Researcher: How does a binder cover exposed aromatic and aliphatic side chains while accommodating a run of arginines beside them? That is the problem this largely helical site on a DUF3263 domain-containing protein poses for a 63-residue minibinder.

The target is: MAQALQSTTTPPSTPLTEQEMAILDFEKCWWQAKVSKETEIRDRFGITIARYYQILNSLLDRPEALCHDPLLVKRLRRLREQRQRERSASRLTSR

The starting binder is: MTRAERELDEIIELHLWRMDIARDAYENQGLDAEGYARAVRQILASAARHIREWRERVRRRHQ

The predicted pose of the binder on its target:
């Protein structure tokens, strides 16, 4: 009884939903579309662009997303880190 | 941080990240110069719209 509860600790990583996988797949090639990214997102996912990026940002921290598309996730993580460095640098005035 | 300041920060962060992604697509993923210019215009128009809507929300709450 207790063995199963203790040996798996927390629940395993939750699988990506179909929408989450489709968001990653679209982010990989969004620039190939003939209409704007915002229009494509509304048409494909029924969500706002703001909601799309909220989902995308949370996906970047999940191992399941990394497994789904490691090059995309690593690329987007790097871009996010670079922006954080630029924010920190812009707040520093002594130089 | 106030509610209004947090909302504005979220709008700005969204559009900065969209700019970073578009630039990377142009530099490294095969987006051409015309596609990049179009993406930048769309992102800037979106930012302007979101900030305008944000100003109106803040104004209405002040009432």
């Amino acid at each position: 009884m207790a063995q199963a509860l203790q040996s798996t600790t927390t629940p395993p990583s939750t699988p990506l939903t179909e929408q989450e996988m489709a968001i990653l797949d679209f982010e990989k090639c969004w620039w190939q579309a003939k209409v704007s990214k915002e229009t494509e997102i509304r048409d494909r996912f029924g969500i706002t662009i703001a909601r799309y990026y909220q989902i995308l940002n949370s996906l970047l921290d999940r191992p399941e997303a990394l497994c789904h598309d490691p090059l995309l996730v690593k690329r987007l993580r790097r871009l996010r880190e670079q922006r954080q460095r630029e924010r920190s640098a812009s707040r520093l005035t002594s130089r | 941080m106030t509610r209004a300041e947090r909302e504005l920060d979220e709008i700005i962060e969204l559009h900065l990240w969209r700019m970073d992604i578009a630039r990377d697509a142009y530099e490294n993923q095969g987006l051409d110069a015309e596609g990049y210019a179009r993406a930048v215009r769309q992102i800037l128009a979106s930012a302007a719209r979101h900030i305008r809507e944000w100003r109106e929300r803040v104004r209405r709450r002040h009432q």

Modeller: Every structure and binding effect here is inferred by computation, not observed. Each step makes replacements in the incumbent, the best binder so far.

Researcher: Does the A25L variant bind more tightly than the starting design?

Modeller: No, less tightly, by prediction. Binder Ala25, in the first helix, rests against target Trp31. Leucine also reaches target Trp30, but binder Ile21, Ala22 and Gln29 lose their contacts with these tryptophans, suggesting crowding.

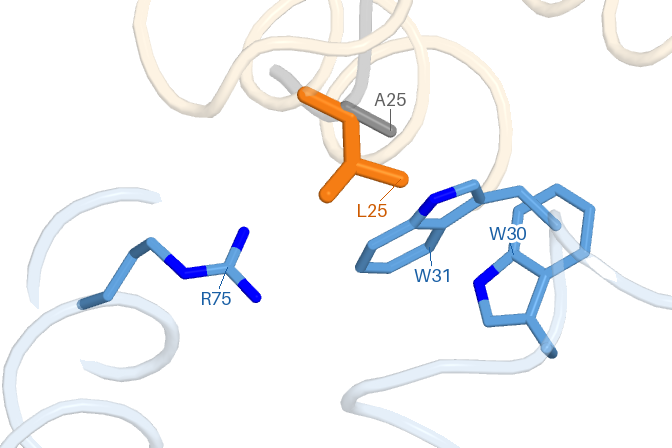
A25L beside target Trp30, Trp31 and Arg75, with the old side chain gray, the new orange and target residues blue. In every panel, a dashed line is a polar contact in that particular model; only those that persist from model to model count as bonds in the text.

Researcher: If we make L14G+W17D, do we lose affinity?

Modeller: Yes, predicted affinity falls sharply. In the first helix, Leu14 covers target Ala50 and Tyr53, while Trp17 meets target Tyr53, Leu56, Asn57 and Leu60. The variant cannot be placed reliably, plausibly because so much nonpolar surface disappears.

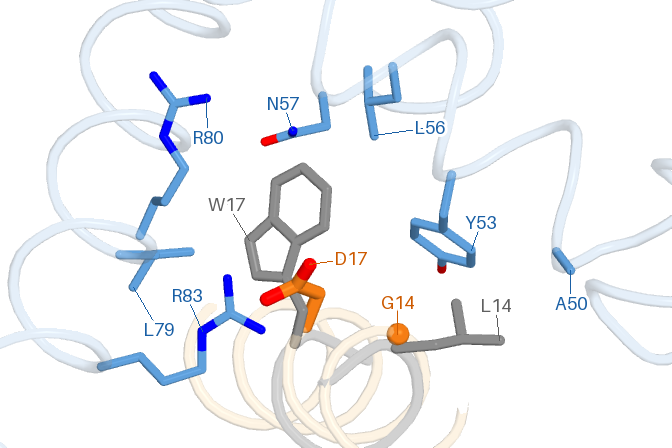
L14G+W17D laid onto the incumbent's pose, near target Ala50, Tyr53 and Leu56.

Researcher: Would A25L+D32S bind less well than the incumbent?

Modeller: Yes, less well in the model. Binder Leu25 again gains target Trp30 at its neighbours' expense. Binder position 32, in the loop, makes no lasting target contact as aspartate or serine.

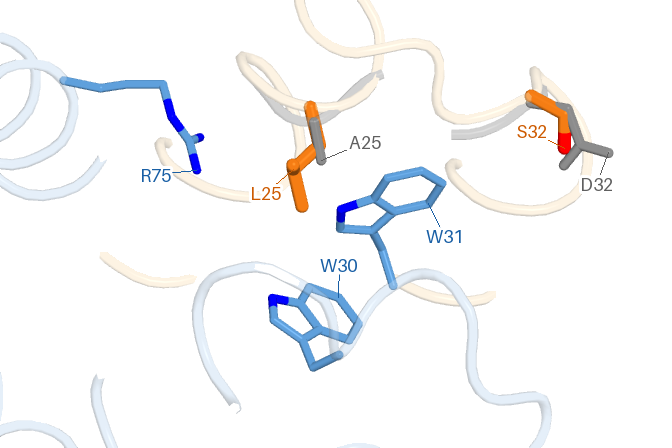
A25L+D32S, with target Trp30, Trp31 and Arg75.

Researcher: Would W17L lose grip on the target?

Modeller: Yes, its predicted grip loosens greatly, and no dependable binding arrangement emerges. Leucine is still hydrophobic, so the patch around target Tyr53 seems to need something more, perhaps a broad aromatic face.

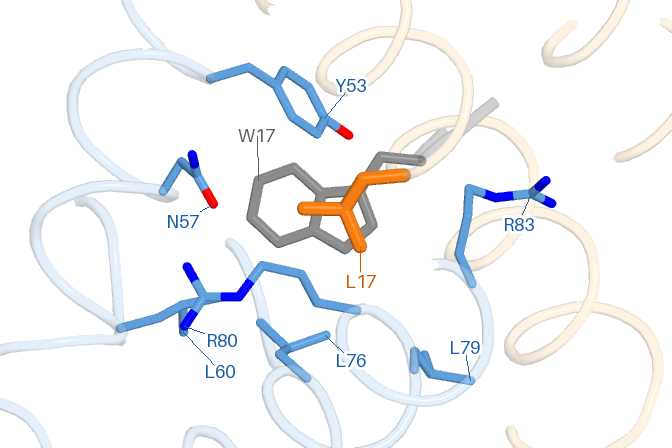
W17L among target Tyr53, Asn57, Leu60 and Leu79.

Researcher: What's D24Y likely to do to binding?

Modeller: Diminish it greatly, the prediction says. Asp24, in the binder's first helix, forms a salt bridge with target Arg75 and touches target Leu79. Tyrosine removes the charge and adds bulk; either could matter, but the variant's placement is too uncertain to tell.

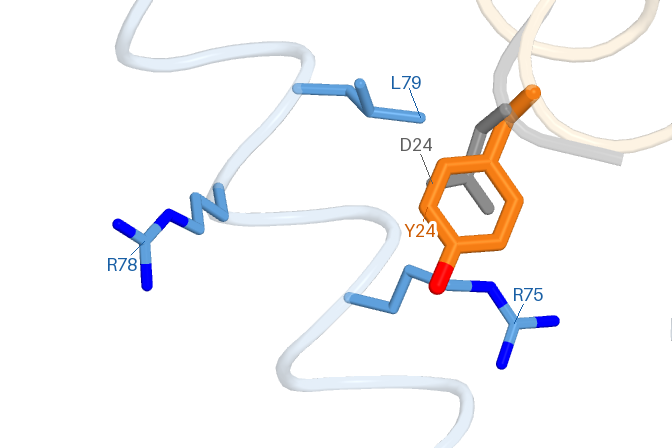
D24Y near target Arg75, Arg78 and Leu79.

Researcher: Does D9A+D24T bind more tightly than the incumbent?

Modeller: No, less tightly, as modelled. Binder Thr24 keeps target Leu79 but loses Arg75, and binder Ala9 gives up a glancing contact with target Arg87. The missing salt bridge is the likelier cause, though this step cannot separate them.

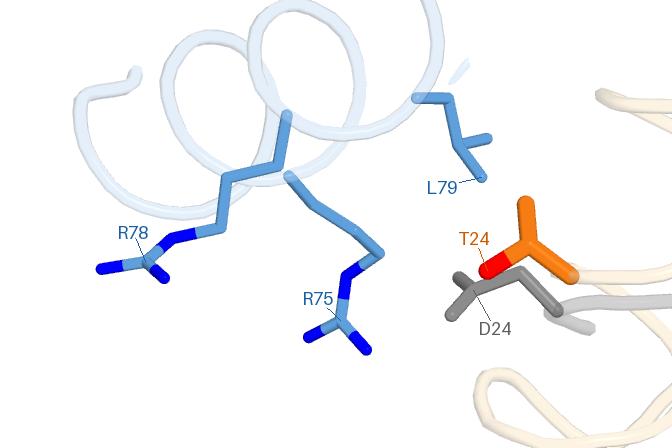
D24T near target Arg75, Arg78 and Leu79.

Researcher: If we make L14N+R18H, do we lose affinity?

Modeller: Yes, computed affinity falls steeply. Binder Leu14 and Arg18 together cover target Ile49, Ala50 and Tyr53. A polar asparagine and a shorter histidine may cover that patch poorly, but there is no trustworthy complex to inspect.

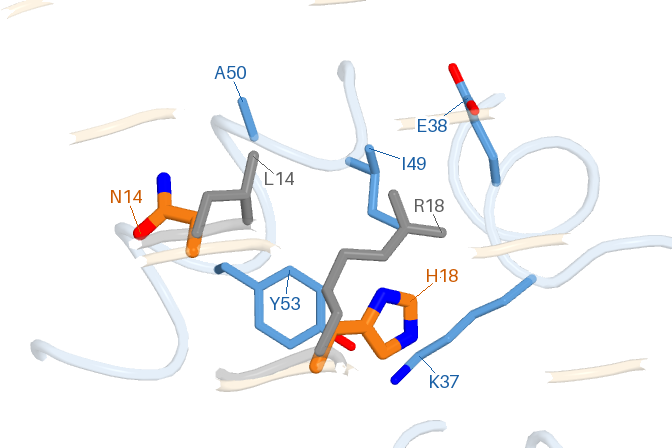
L14N+R18H beside target Ile49, Ala50 and Tyr53.

Researcher: Would W17F+A45S bind less well?

Modeller: No, it is predicted to bind better, and becomes the incumbent. Binder Phe17 keeps target Tyr53 and trades Leu56, Asn57 and Leu60 for Leu79 and Arg80. The smaller ring may sit better between those target helices. Position 45, in the binder's second helix, has no stable target contact either way, though serine could contribute indirectly.

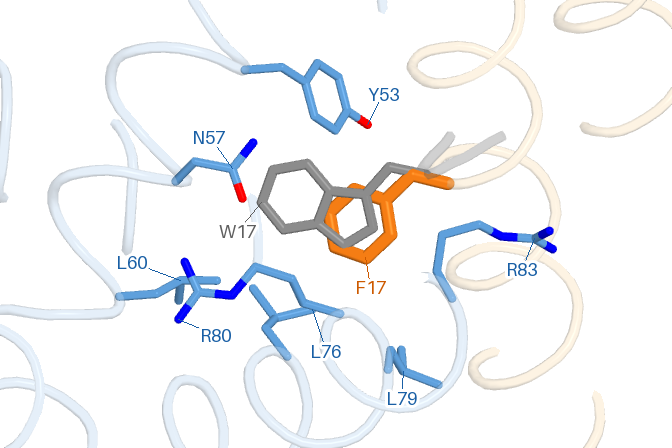
W17F among target Tyr53, Leu60, Leu79 and Arg80.

Researcher: If F17W+Q42N were made, would it lose grip?

Modeller: Yes, its modelled grip loosens. Binder Trp17 resumes its earlier contacts, while shortening Gln42, in the binder's second helix, leaves it only grazing target Ser36. Either change could be responsible.

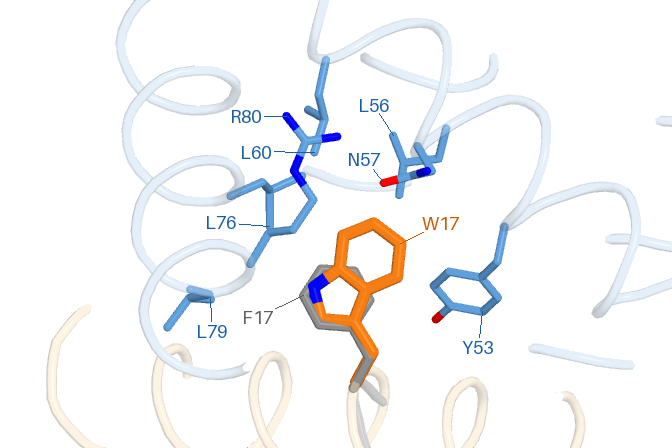
F17W with target Tyr53, Leu56, Asn57 and Leu60.

Researcher: What's F17W+Q42E likely to do?

Modeller: It is expected to diminish binding. Here binder Trp17 keeps target Tyr53, Leu79 and Arg80 and adds Leu60 and Leu76. Binder Glu42 touches target Ser36 and Lys37 and hydrogen-bonds to the backbone of Lys37 and Glu38. These added contacts do not explain the loss, although both steps restoring tryptophan point toward a preference for phenylalanine.

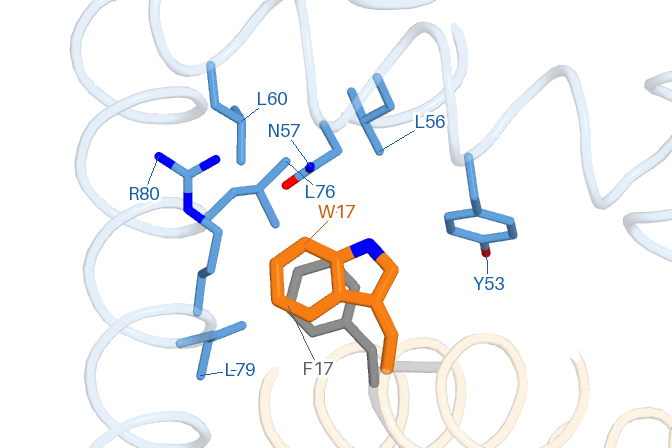
F17W with target Tyr53, Leu76, Leu79 and Arg80.

Researcher: Does R18L+R49N bind more tightly than the incumbent?

Modeller: No, far less tightly, by prediction. Binder Leu18 keeps target Tyr53 but loses Ile49, and Asn49, in the second helix, drops the salt bridge to target Glu38. Binder Ala22 and Ser46 also lose target Trp30 and Glu38, respectively, and new contacts with target Arg83 do not compensate. Arginine's reach and charge may both matter.

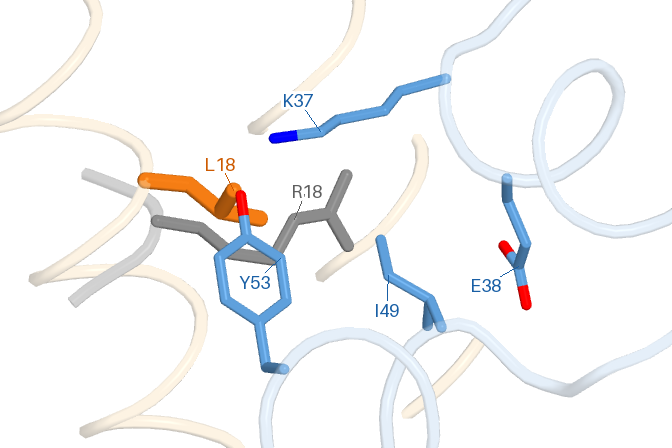
R18L near target Glu38, Ile49 and Tyr53.

Researcher: If we make A25L now, with Phe17 and Ser45 in the binder, do we lose affinity?

Modeller: Yes, predicted affinity falls. Leucine again touches both target tryptophans while binder Ile21, Ala22 and Gln29 lose their hold on them. Alanine appears to leave room for its neighbours.

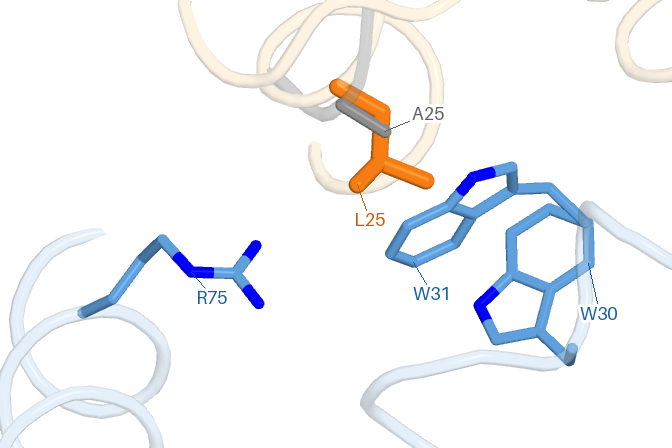
A25L beside target Trp30, Trp31 and Arg75.

Researcher: Would D20V+Q42E bind less well?

Modeller: No, better in the model, and both replacements carry forward. In the first helix, binder position 20 trades a salt bridge with target Arg83 for packing against Leu79 and Arg83, whose nonpolar stem may suit valine. Binder Glu13 takes over the bridge. Binder Glu42 hydrogen-bonds to the backbone of target Lys37 and Glu38, though it approaches Glu38's negative charge and binder Ser46 loses its bond there. Neither replacement can take sole credit.

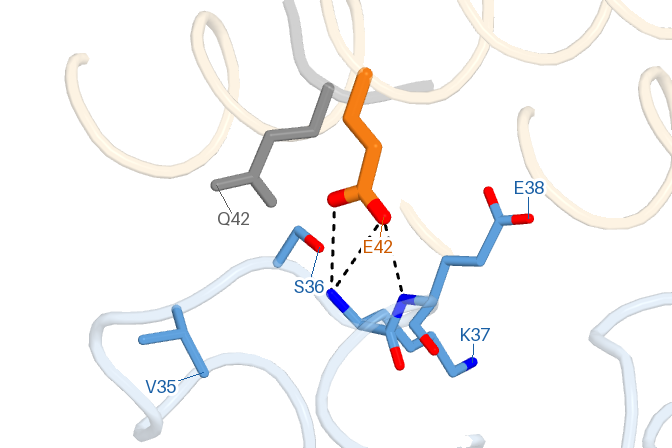
Q42E beside target Ser36, Lys37 and Glu38.

Researcher: Would L14I lose grip?

Modeller: No, its predicted grip tightens, making it the incumbent. Binder Ile14 covers target Ala50 and Tyr53, as leucine does. Elsewhere, binder Glu10 gains a hydrogen bond to target Gln54, binder Ser46 and His50 bond to target Glu38, and binder Glu42 no longer crowds that charge. Branching nearer the backbone may subtly reseat the helices.

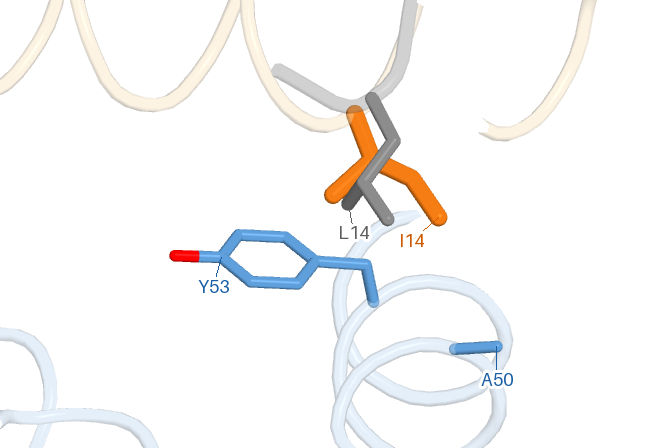
L14I against target Ala50 and Tyr53.

Researcher: What's L16K+D24G likely to do to binding?

Modeller: Diminish it, according to the prediction. Leu16, in the binder's first helix, lies against target Arg83 and Arg87; lysine keeps only Arg83 and brings a like charge close. Binder Gly24 loses target Arg75 and Leu79, and glycine can destabilize a helix. Both replacements may hurt.

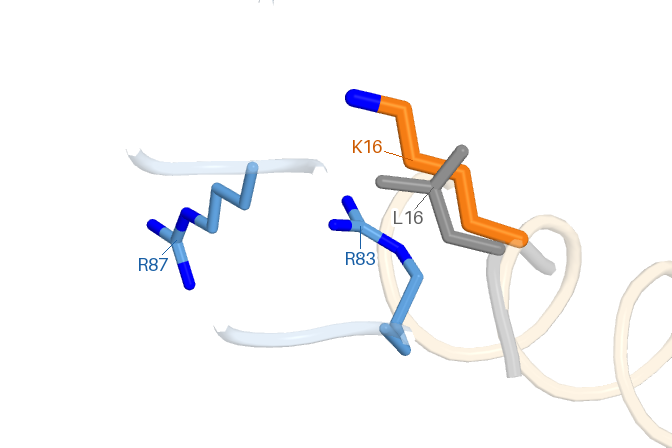
L16K near target Arg83 and Arg87.

Researcher: Does L16F bind more tightly than the incumbent?

Modeller: No, about as tightly, as computed. Phenylalanine keeps target Arg83 and Arg87 and adds Glu86 without evident benefit, so the binder retains Leu16.

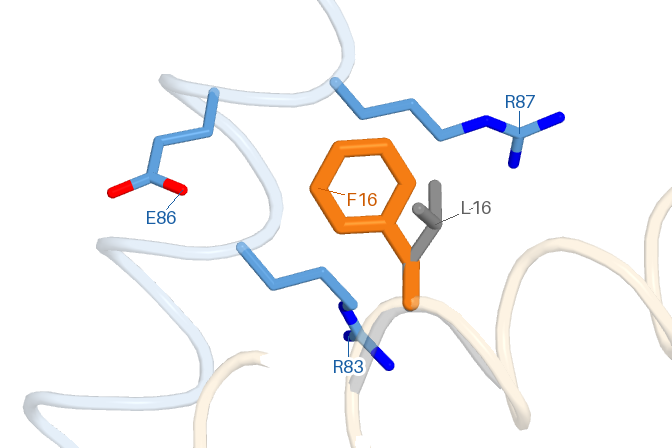
L16F near target Arg83, Glu86 and Arg87.

Researcher: Which design is best overall?

Modeller: The one carrying L14I+W17F+D20V+Q42E+A45S, predicted to bind far better than the start, with a confidently modelled interface: MTRAERELDEIIEIHLFRMVIARDAYENQGLDAEGYARAVREILSSAARHIREWRERVRRRHQ

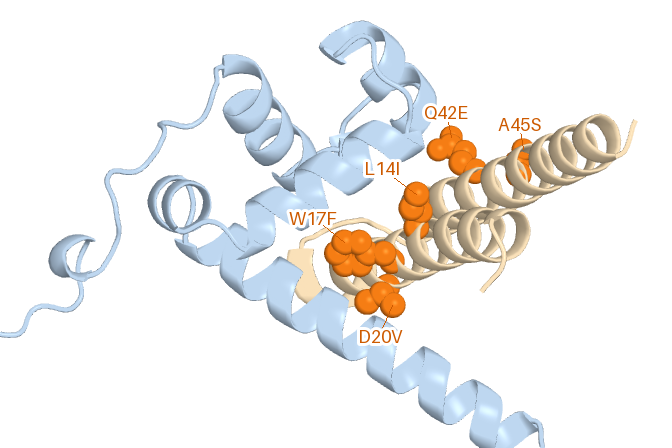
The final complex, with the target pale blue, the binder pale orange and side chains differing from the start as orange spheres.

Researcher: So what does this target want from a binder?

Modeller: The predictions favor a nonpolar face on the binder's first helix: Ile14 against target Ala50 and Tyr53, Phe17 between target Tyr53 and Leu79, and Val20 against target Leu79 and Arg83. Binder Ile21, Ala22 and a small Ala25 meet the target tryptophans, and position 16 accepts leucine or phenylalanine.

Around that face, they favor acidic binder Glu13 and Asp24 opposite the target arginines, a long Arg18 reaching target Ile49, and binder Ser46, Arg49 and His50 as polar partners for target Glu38. Several of these preferences rest on paired replacements or contacts alone.

In the binder, they argue against leucine at 25, losing the ring at 17 and replacing Asp24, and more tentatively against glycine or asparagine at 14, positive charge at 16, and removing Arg18 and Arg49 together.